Fitting a helical minibinder to a plant GrpE

How do you cover an oily patch of protein when charged side chains crowd its edges? Burying hydrocarbon is usually favorable, but stripping water from a charge is costly unless a partner takes its place. That is the problem posed by this site on a GrpE protein homolog from malvids, and the candidate for solving it is a 90-residue minibinder.

Target sequence: MTEKQLAEVFRKFGVEKFDPTNEPFDPHRHNAVFQVPDNSKPPGTVAHVLKAGYMLYDRVIRPAEVGVTQDQNNDSAADTSDKGSEA

Starting binder: SEAAALLARLKEYAEVLILMEEDLQKNRPEYLSSEGGRRELRDDLRDARMAARLFYEYAKGQPAFRADTELWNRFLEKKAGIERLAREHQ

Structure prediction before any mutation:
């Protein structure tokens, strides 16, 4: 048996690994294990993936373990604030 | 190296097979809720059993992979689980 044969077996079963870096957080596919203060992205964005997720066909058999961008509760959230200018 | 890449891939395959057994066990009641679902369960268990058997035959002869005895033993437990489920739902 070769690695190609092993890969064919997994493809036949519809097993897929997924890495949701930079995707919006999805509670059906992702498990948020920490929040990050990253203002370069919208709040609720997957900023880090600690463990990739796995699907079997359309079913999540392991959610991705992720760090998500923090939802900033104050109005001075810099990238959505008009403190500099309204353009 | 190729040897390190093969080892990593074998560990990934073992982990996926463990997860497949756990998923099939967890979702068994939903499968059994309809005739179509029962056919799907039988087909999915047949495929999982085939994958587990083929992986076992390859991985059992890989000393670097076998050194992870915890993963190997967990895989063996789940392979046995897949075999039992496949017999129950054939």
């Amino acid at each position: 048996m070769t690695e190609k044969q092993l890969a064919e077996v997994f493809r036949k079963f519809g097993v897929e690994k997924f890495d949701p870096t930079n995707e919006p957080f999805d509670p059906h596919r992702h498990n948020a294990v920490f929040q990050v203060p990253d203002n370069s992205k919208p709040p609720g964005t997957v900023a880090h993936v600690l463990k990739a997720g796995y699907m079997l066909y359309d079913r999540v058999i392991r959610p991705a373990e992720v760090g998500v961008t923090q939802d900033q509760n104050n109005d001075s959230a810099a990238d959505t604030s008009d403190k500099g200018s309204e353009a | 190296s190729e040897a390190a890449a093969l080892l990593a891939r074998l560990k990934e395959y073992a982990e996926v097979l463990i997860l497949m057994e756990e998923d099939l066990q967890k979702n068994r009641p939903e499968y059994l809720s309809s005739e179509g679902g029962r056919r799907e369960l039988r087909d999915d268990l047949r495929d999982a059993r085939m994958a587990a058997r083929l992986f076992y035959e390859y991985a059992k002869g890989q000393p670097a992979f076998r050194a992870d005895t915890e993963l190997w033993n967990r895989f063996l437990e789940k392979k046995a689980g897949i075999e039992r489920l496949a017999r129950e739902h054939q």

Every structure and binding effect here is computed, and none is measured in an experiment.

The target presents Leu6, Val9, Phe10 and Phe13 on a helical surface, with Glu3 at one end. Nearby strands carry Tyr54, Leu56 and Ile61 among the positive Lys17, Arg59 and Arg62. The binder meets them with helix 1, which includes positions 6 to 31, and helix 2, which includes positions 40 to 58. Every swap is made in the binder, on the current lead, which at first is the starting sequence.

1. What does Leu6Phe + Arg9Val + Asp43Arg do? Binder Arg9 forms a salt bridge with target Glu3, while the other two have no steady partner. Prediction: binding is much stronger, and this becomes the current lead. Phe6 rests against target Met1, Thr2 and Glu3, Val9 still touches Glu3, and Arg43 reaches target Tyr57. The added packing may outweigh the lost bridge, though no swap can be credited alone.

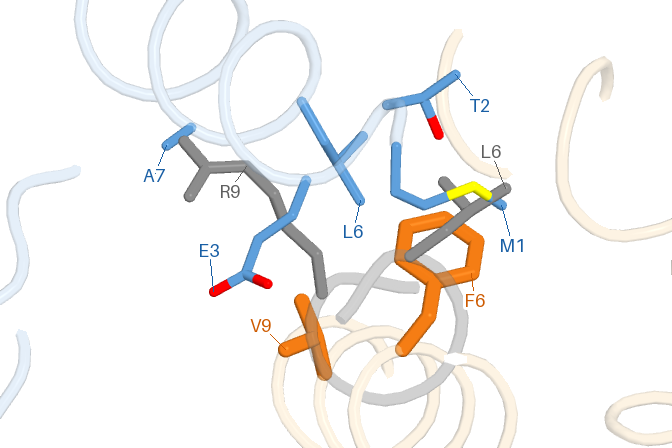
Leu6Phe + Arg9Val near target Met1, Thr2 and Glu3, with old side chains gray, new ones orange and target residues blue. The close-ups each come from a single predicted structure, whose polar contacts are dashed; the text counts only contacts that most of the models share.

2. How does Glu12Asp + Asp47Leu fare? Glu12 touches target Tyr54 and pairs with Arg62; Asp47 touches target Phe13 and hydrogen-bonds to Tyr57. Prediction: affinity falls. Asp12 keeps both partners, but Leu47 cannot make the hydrogen bond and may be too bulky for its spot.

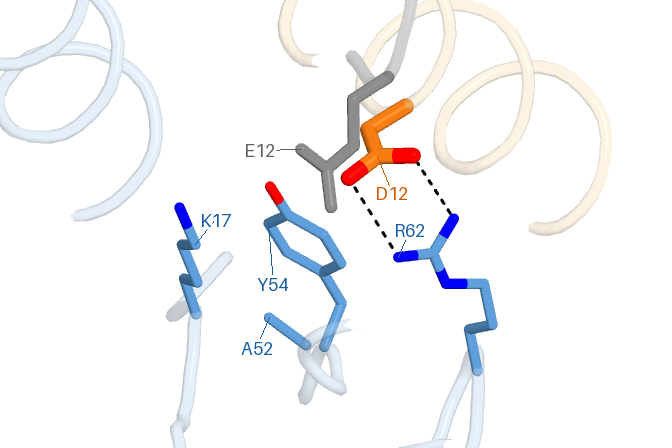
Glu12Asp beside target Lys17, Tyr54 and Arg62.

3. What about Glu12Asp + Asp23Asn + Asn27Leu? Glu12 pairs with target Arg62, Asp23 pairs with target Arg59, and Asn27 leans on that same Arg59. Prediction: the calculation disfavors it. Asn23 hydrogen-bonds to the backbone of target Ile61 but gives up the salt bridge, and Leu27 only grazes Arg59. A looser hold there may be responsible, although binder Glu40 now pairs with Arg59.

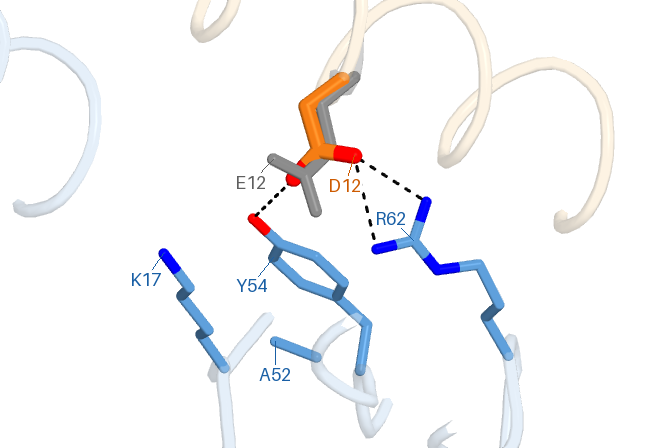
Glu12Asp with target Lys17, Ala52, Tyr54 and Arg62.

4. What follows from Glu12Arg + Arg43Pro, where the old residues meet target Arg62 and Tyr57, respectively? Prediction: binding is far weaker. No reliable bound arrangement emerges. Charge repulsion at position 12 and a helix-disrupting proline are both plausible causes.

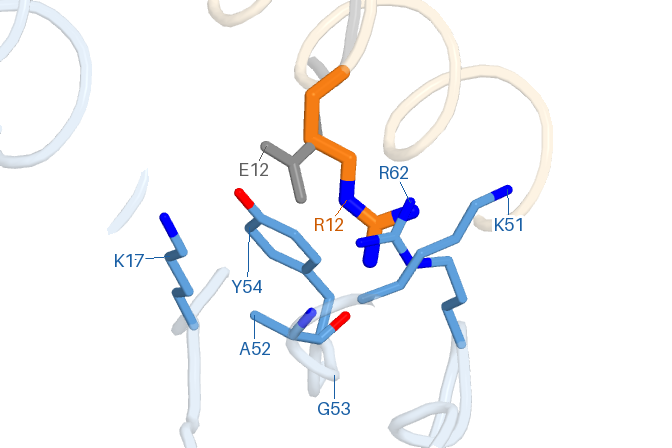
Glu12Arg overlaid on the current lead's pose, near target Lys17, Tyr54 and Arg62.

5. How does Glu12Tyr do alone, trading the acid beside target Tyr54 and Arg62 for a ring? Prediction: affinity drops sharply. The binder cannot be placed with confidence, which suggests that this positive corner of the target needs a negative partner.

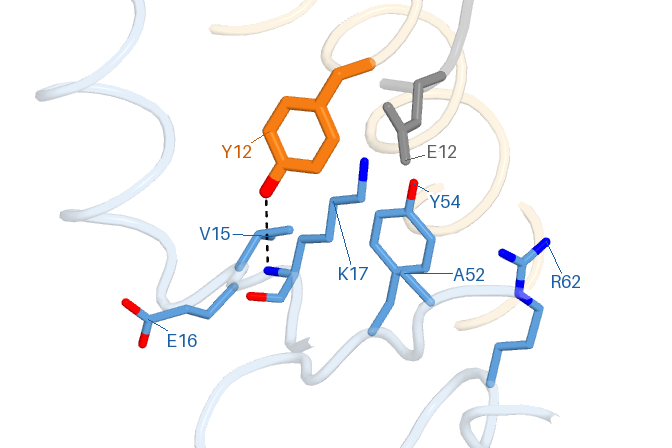
Glu12Tyr among target Lys17, Tyr54 and Arg62.

6. What happens with Leu19Phe + Asp47Pro + Phe55Arg? Leu19 touches target Arg62, Asp47 meets target Phe13 and Tyr57, and Phe55 lies against target Phe10. Prediction: it is strongly disfavored by the calculation. With no dependable complex to inspect, the suspects include proline inside helix 2 and a charge facing the oily patch.

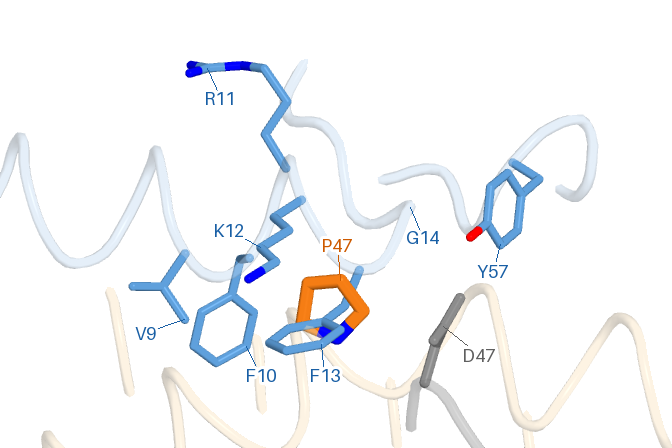
Asp47Pro superimposed on the current lead's pose, near target Phe13 and Tyr57.

7. And Tyr13Arg + Asp23Gln + Arg43Trp? Tyr13 covers target Leu6, Phe10 and Tyr54, Asp23 pairs with target Arg59, and Arg43 touches target Tyr57. Prediction: this is expected to be a much weaker binder. Its placement is uncertain, but losing an aromatic contact and a salt bridge together could be costly.

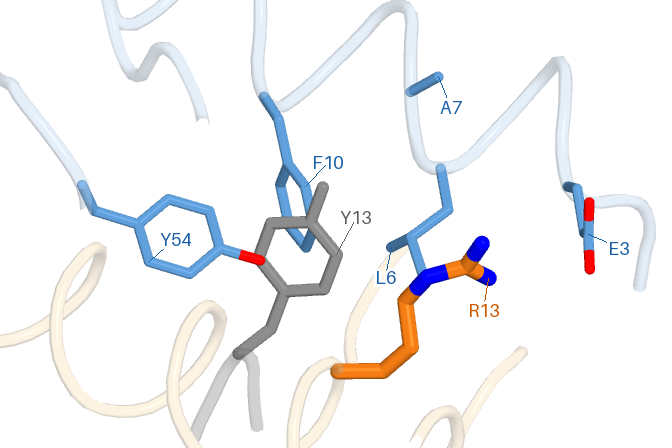
Tyr13Arg facing target Glu3, Leu6, Phe10 and Tyr54.

8. Does Phe6Lys + Leu19Ala + Asp44Asn shift the balance? Phe6 covers the target's first residues, Leu19 touches its Arg62, and Asp44 its Leu56. Prediction: binding is weaker. Lys6 retains only target Glu3, Ala19 just brushes target Ile61, and Asn44 stays on Leu56. Reduced hydrophobic packing is a possible cause.

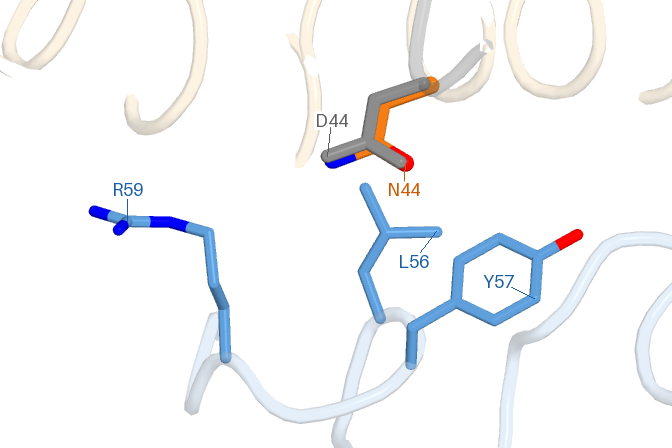
Asp44Asn near target Leu56, Tyr57 and Arg59.

9. What comes of Val9Arg + Leu54Ala? Binder Val9 touches target Glu3, and Leu54 sits on target Val9 and Phe13. Prediction: affinity rises, and both swaps enter the current lead. Arg9 restores the starting salt bridge to Glu3. Ala54 makes little contact, while binder Tyr58 settles against target Thr2 and Leu6 and hydrogen-bonds to the Glu3 backbone. Either the charge pair or the extra room could explain the gain.

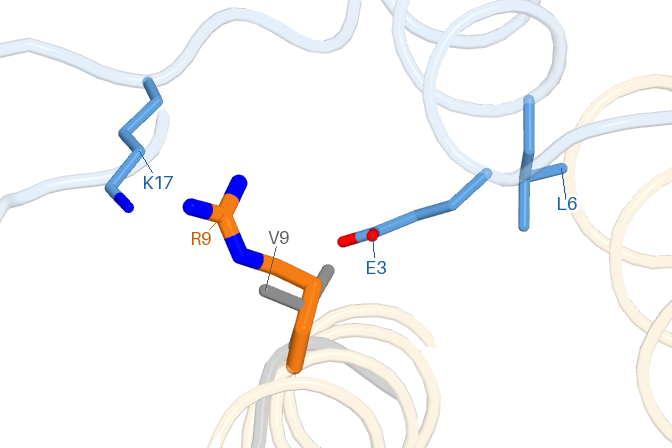
Val9Arg with target Glu3, Leu6 and Lys17.

10. Where does Phe6Asp + Tyr13Arg + Ala51Phe land? Phe6 touches target Glu3, Tyr13 spans target Glu3, Leu6 and Phe10, and Ala51 also meets Phe10. Prediction: binding is much weaker. Arg13 pairs with Glu3, but Asp6 brings a like charge close to it. Phe51 presses on target Val9, Phe10 and Phe13 as binder Phe55 loses Phe10. Repulsion and crowding may both contribute.

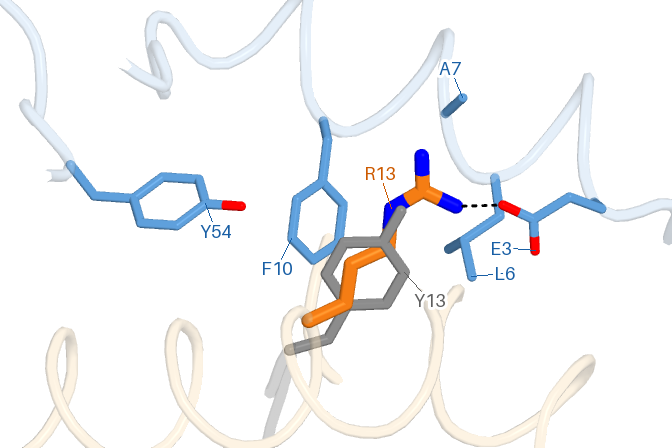
Tyr13Arg beside target Glu3, Leu6, Ala7 and Phe10.

11. What if Asp47Gly removes the side chain that touches target Phe13 and hydrogen-bonds to Tyr57? Prediction: the calculation favors it, making it the current lead. Gly47 hardly reaches Phe13, and binder Arg43 gains a salt bridge to target Asp58. Glycine usually destabilizes helices, so the benefit may come from clearing bulk and charge away from the Phe13 ring.

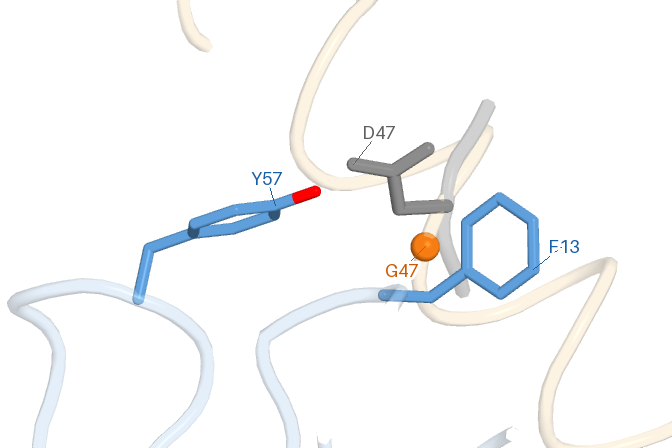
Asp47Gly next to target Phe13 and Tyr57.

12. What does Glu12Asp do by itself? Glu12 now pairs with target Lys17 and Arg62 and hydrogen-bonds to Tyr54. Prediction: affinity is about the same, and the current lead stays. Asp12 keeps only the Arg62 bridge, while binder Glu15 picks up target Lys51. Charge seems to matter more than length, pointing to the accompanying swaps in mutants 2 and 3, though those used an earlier lead.

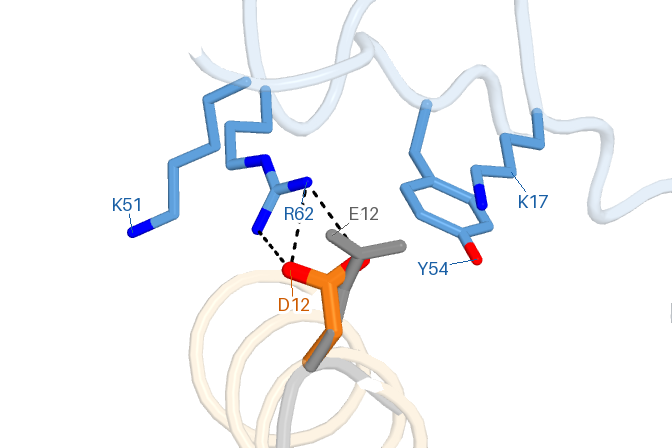
Glu12Asp among target Lys17, Lys51, Tyr54 and Arg62.

13. How about Glu12His + Leu17Asp? Glu12 holds target Lys17 and Arg62, while binder Leu17 skims target Phe10. Prediction: affinity falls steeply. No trustworthy complex forms in the model, perhaps because one swap removes a well-paired acid and the other puts an acid in oily surroundings.

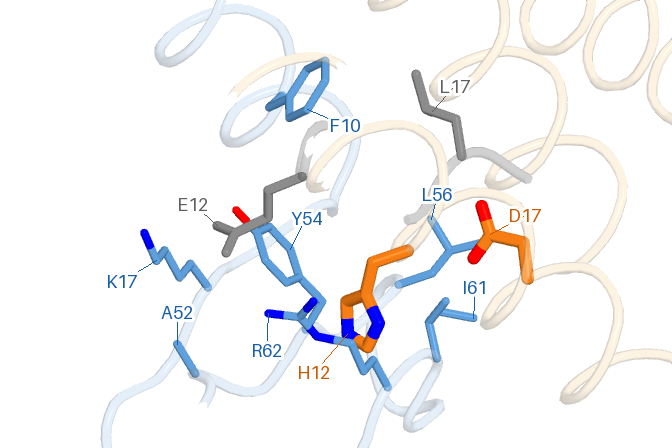
Glu12His + Leu17Asp overlaid on the current lead's pose, near target Phe10, Lys17 and Arg62.

14. What is the effect of Glu12Arg + Leu19Phe + Tyr31Glu? Glu12 and Leu19 both contact target Arg62, and Tyr31 hydrogen-bonds to target Arg59. Prediction: a far weaker binder is expected. Phe19 stays on Arg62 and Glu31 pairs with Arg59, but Arg12 has no salt bridges and binder Arg28 comes close to Arg59. Losing the acid at position 12 is again a likely cause.

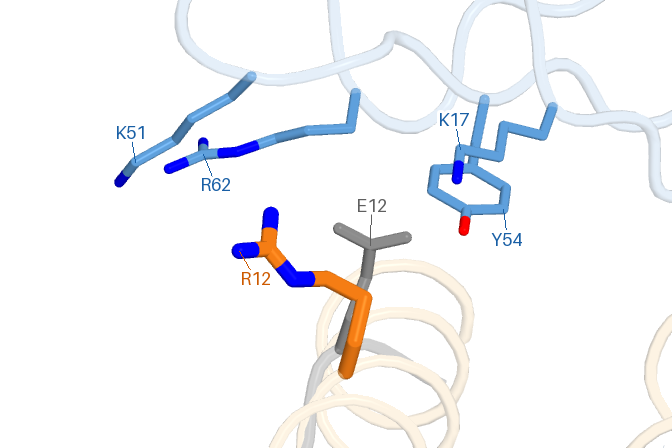
Glu12Arg near target Lys17, Lys51, Tyr54 and Arg62.

15. How does Tyr13Thr + Tyr31Asn + Met50Tyr compare? Tyr13 contacts target Glu3, Leu6 and Phe10, Tyr31 holds target Arg59, and Met50 touches target Phe13. Prediction: binding is essentially unchanged, so the swaps are not kept. Thr13 retains Phe10, Asn31 has no steady partner, and Tyr50 covers Phe13. Neither original tyrosine appears indispensable, though gains and losses could cancel.

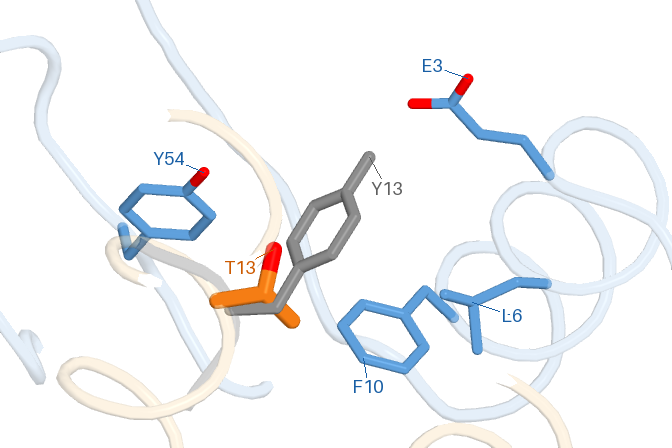
Tyr13Thr facing target Glu3, Leu6 and Phe10.

16. What does Phe6Arg + Arg43Leu bring? Phe6 now only brushes target Glu3, while Arg43 touches target Tyr57 and pairs with Asp58. Prediction: affinity holds level, and the current lead remains. Arg6 is equally peripheral, and Leu43 keeps the Tyr57 contact, suggesting that the Asp58 bridge is optional.

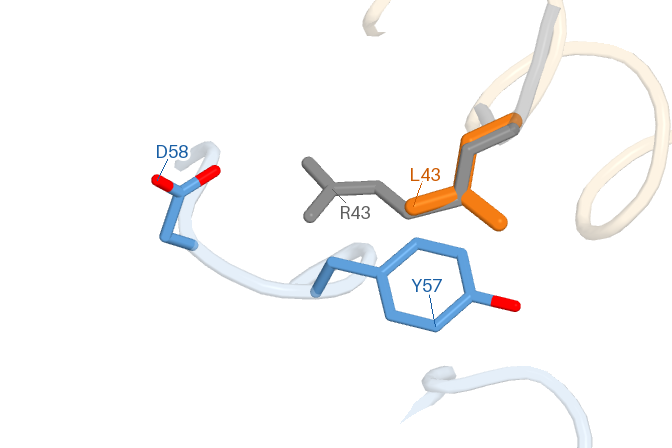
Arg43Leu beside target Tyr57 and Asp58.

17. What happens when Leu17Val shortens a side chain at the edge of target Phe10? Prediction: the calculation has no real preference, and Leu17 stays. Valine makes the same light contact, and binder Glu15 pairs with target Arg62. Either hydrophobic residue seems to serve.

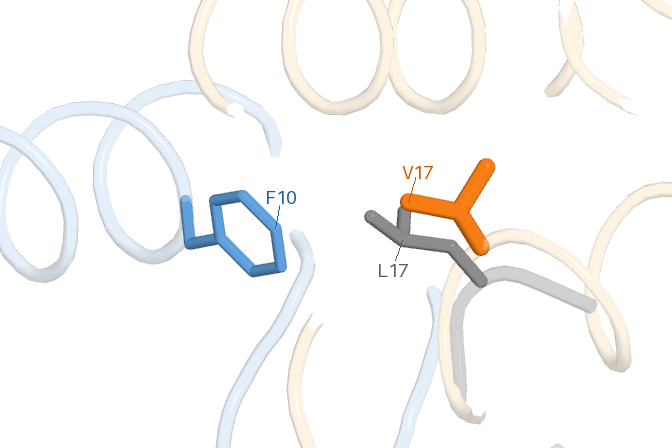
Leu17Val near target Phe10.

18. And Tyr13Pro + Met20Val + Asn27Glu? Tyr13 meets target Glu3, Leu6 and Phe10, Met20 nestles among target Val15, Leu56 and Ile61, and Asn27 touches target Arg59. Prediction: binding is weaker. Pro13 keeps only Phe10, Val20 only Ile61, and Glu27 scarcely reaches Arg59. Binder Glu12 also loses its hydrogen bond to target Tyr54. Thinner packing and a strained helix are plausible reasons.

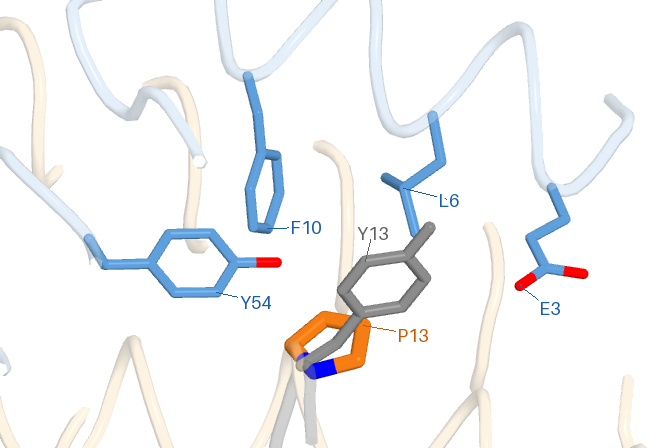
Tyr13Pro with target Glu3, Leu6, Phe10 and Tyr54.

19. What does Ala51Leu do where a methyl group meets target Phe10? Prediction: affinity falls. Leu51 reaches target Val9, Phe10, Phe13 and Val15, but binder Met20 loses target Leu56, and the hydrogen bond to target Tyr54 and salt bridge to target Asp58 disappear. The larger side chain probably shifts the binder, adding local contact at the expense of overall fit.

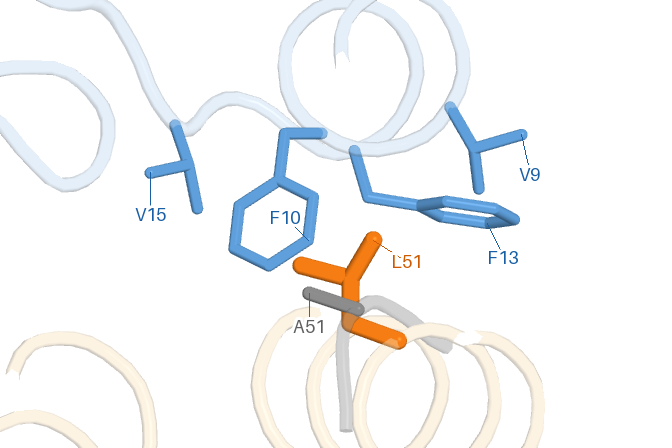
Ala51Leu among target Val9, Phe10, Phe13 and Val15.

The best design overall is mutant 11, predicted to bind much more strongly than the start. It carries Leu6Phe + Asp43Arg + Asp47Gly + Leu54Ala, with position 9 back at arginine.

Final binder: SEAAAFLARLKEYAEVLILMEEDLQKNRPEYLSSEGGRRELRRDLRGARMAARAFYEYAKGQPAFRADTELWNRFLEKKAGIERLAREHQ

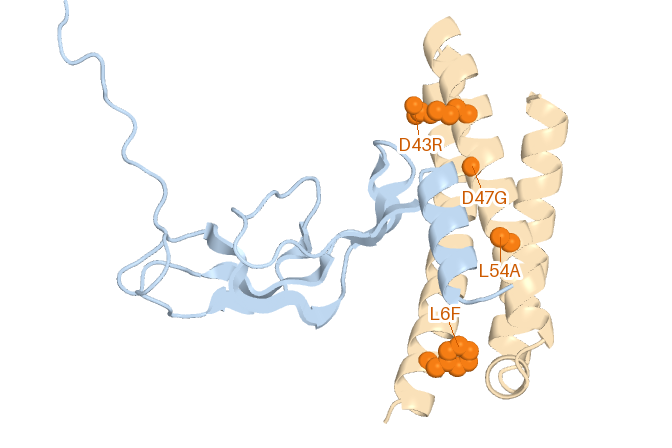
The final complex, with the target pale blue, the binder pale orange and side chains that differ from the start as orange spheres.

So what does this target want? The predictions most clearly favor an acid at binder position 12, facing target Lys17, Tyr54 and Arg62. Glutamate or aspartate serves, whereas every mutant with another residue there is strongly disfavored. The favored design also pairs binder Arg9 with target Glu3 and binder Asp23 with target Arg59, though neither pair is tested alone.

Between these charges, the modelled interface relies on hydrophobic cover: binder Tyr13, Phe55 and Tyr58 over the target helix, and binder Met20 against target Val15, Leu56 and Ile61. Where helix 2 passes target Val9, Phe10 and Phe13, the predictions favor small residues, with glycine at 47, alanine at 51 and, less certainly, alanine at 54. Binder positions 6, 13, 17, 31, 43 and 50 accept some variety. The calculations argue against losing the acid at 12 or adding bulk at 51 and, on the evidence of combined swaps, against prolines within the helices, new charges facing the oily patch and an acid beside target Glu3.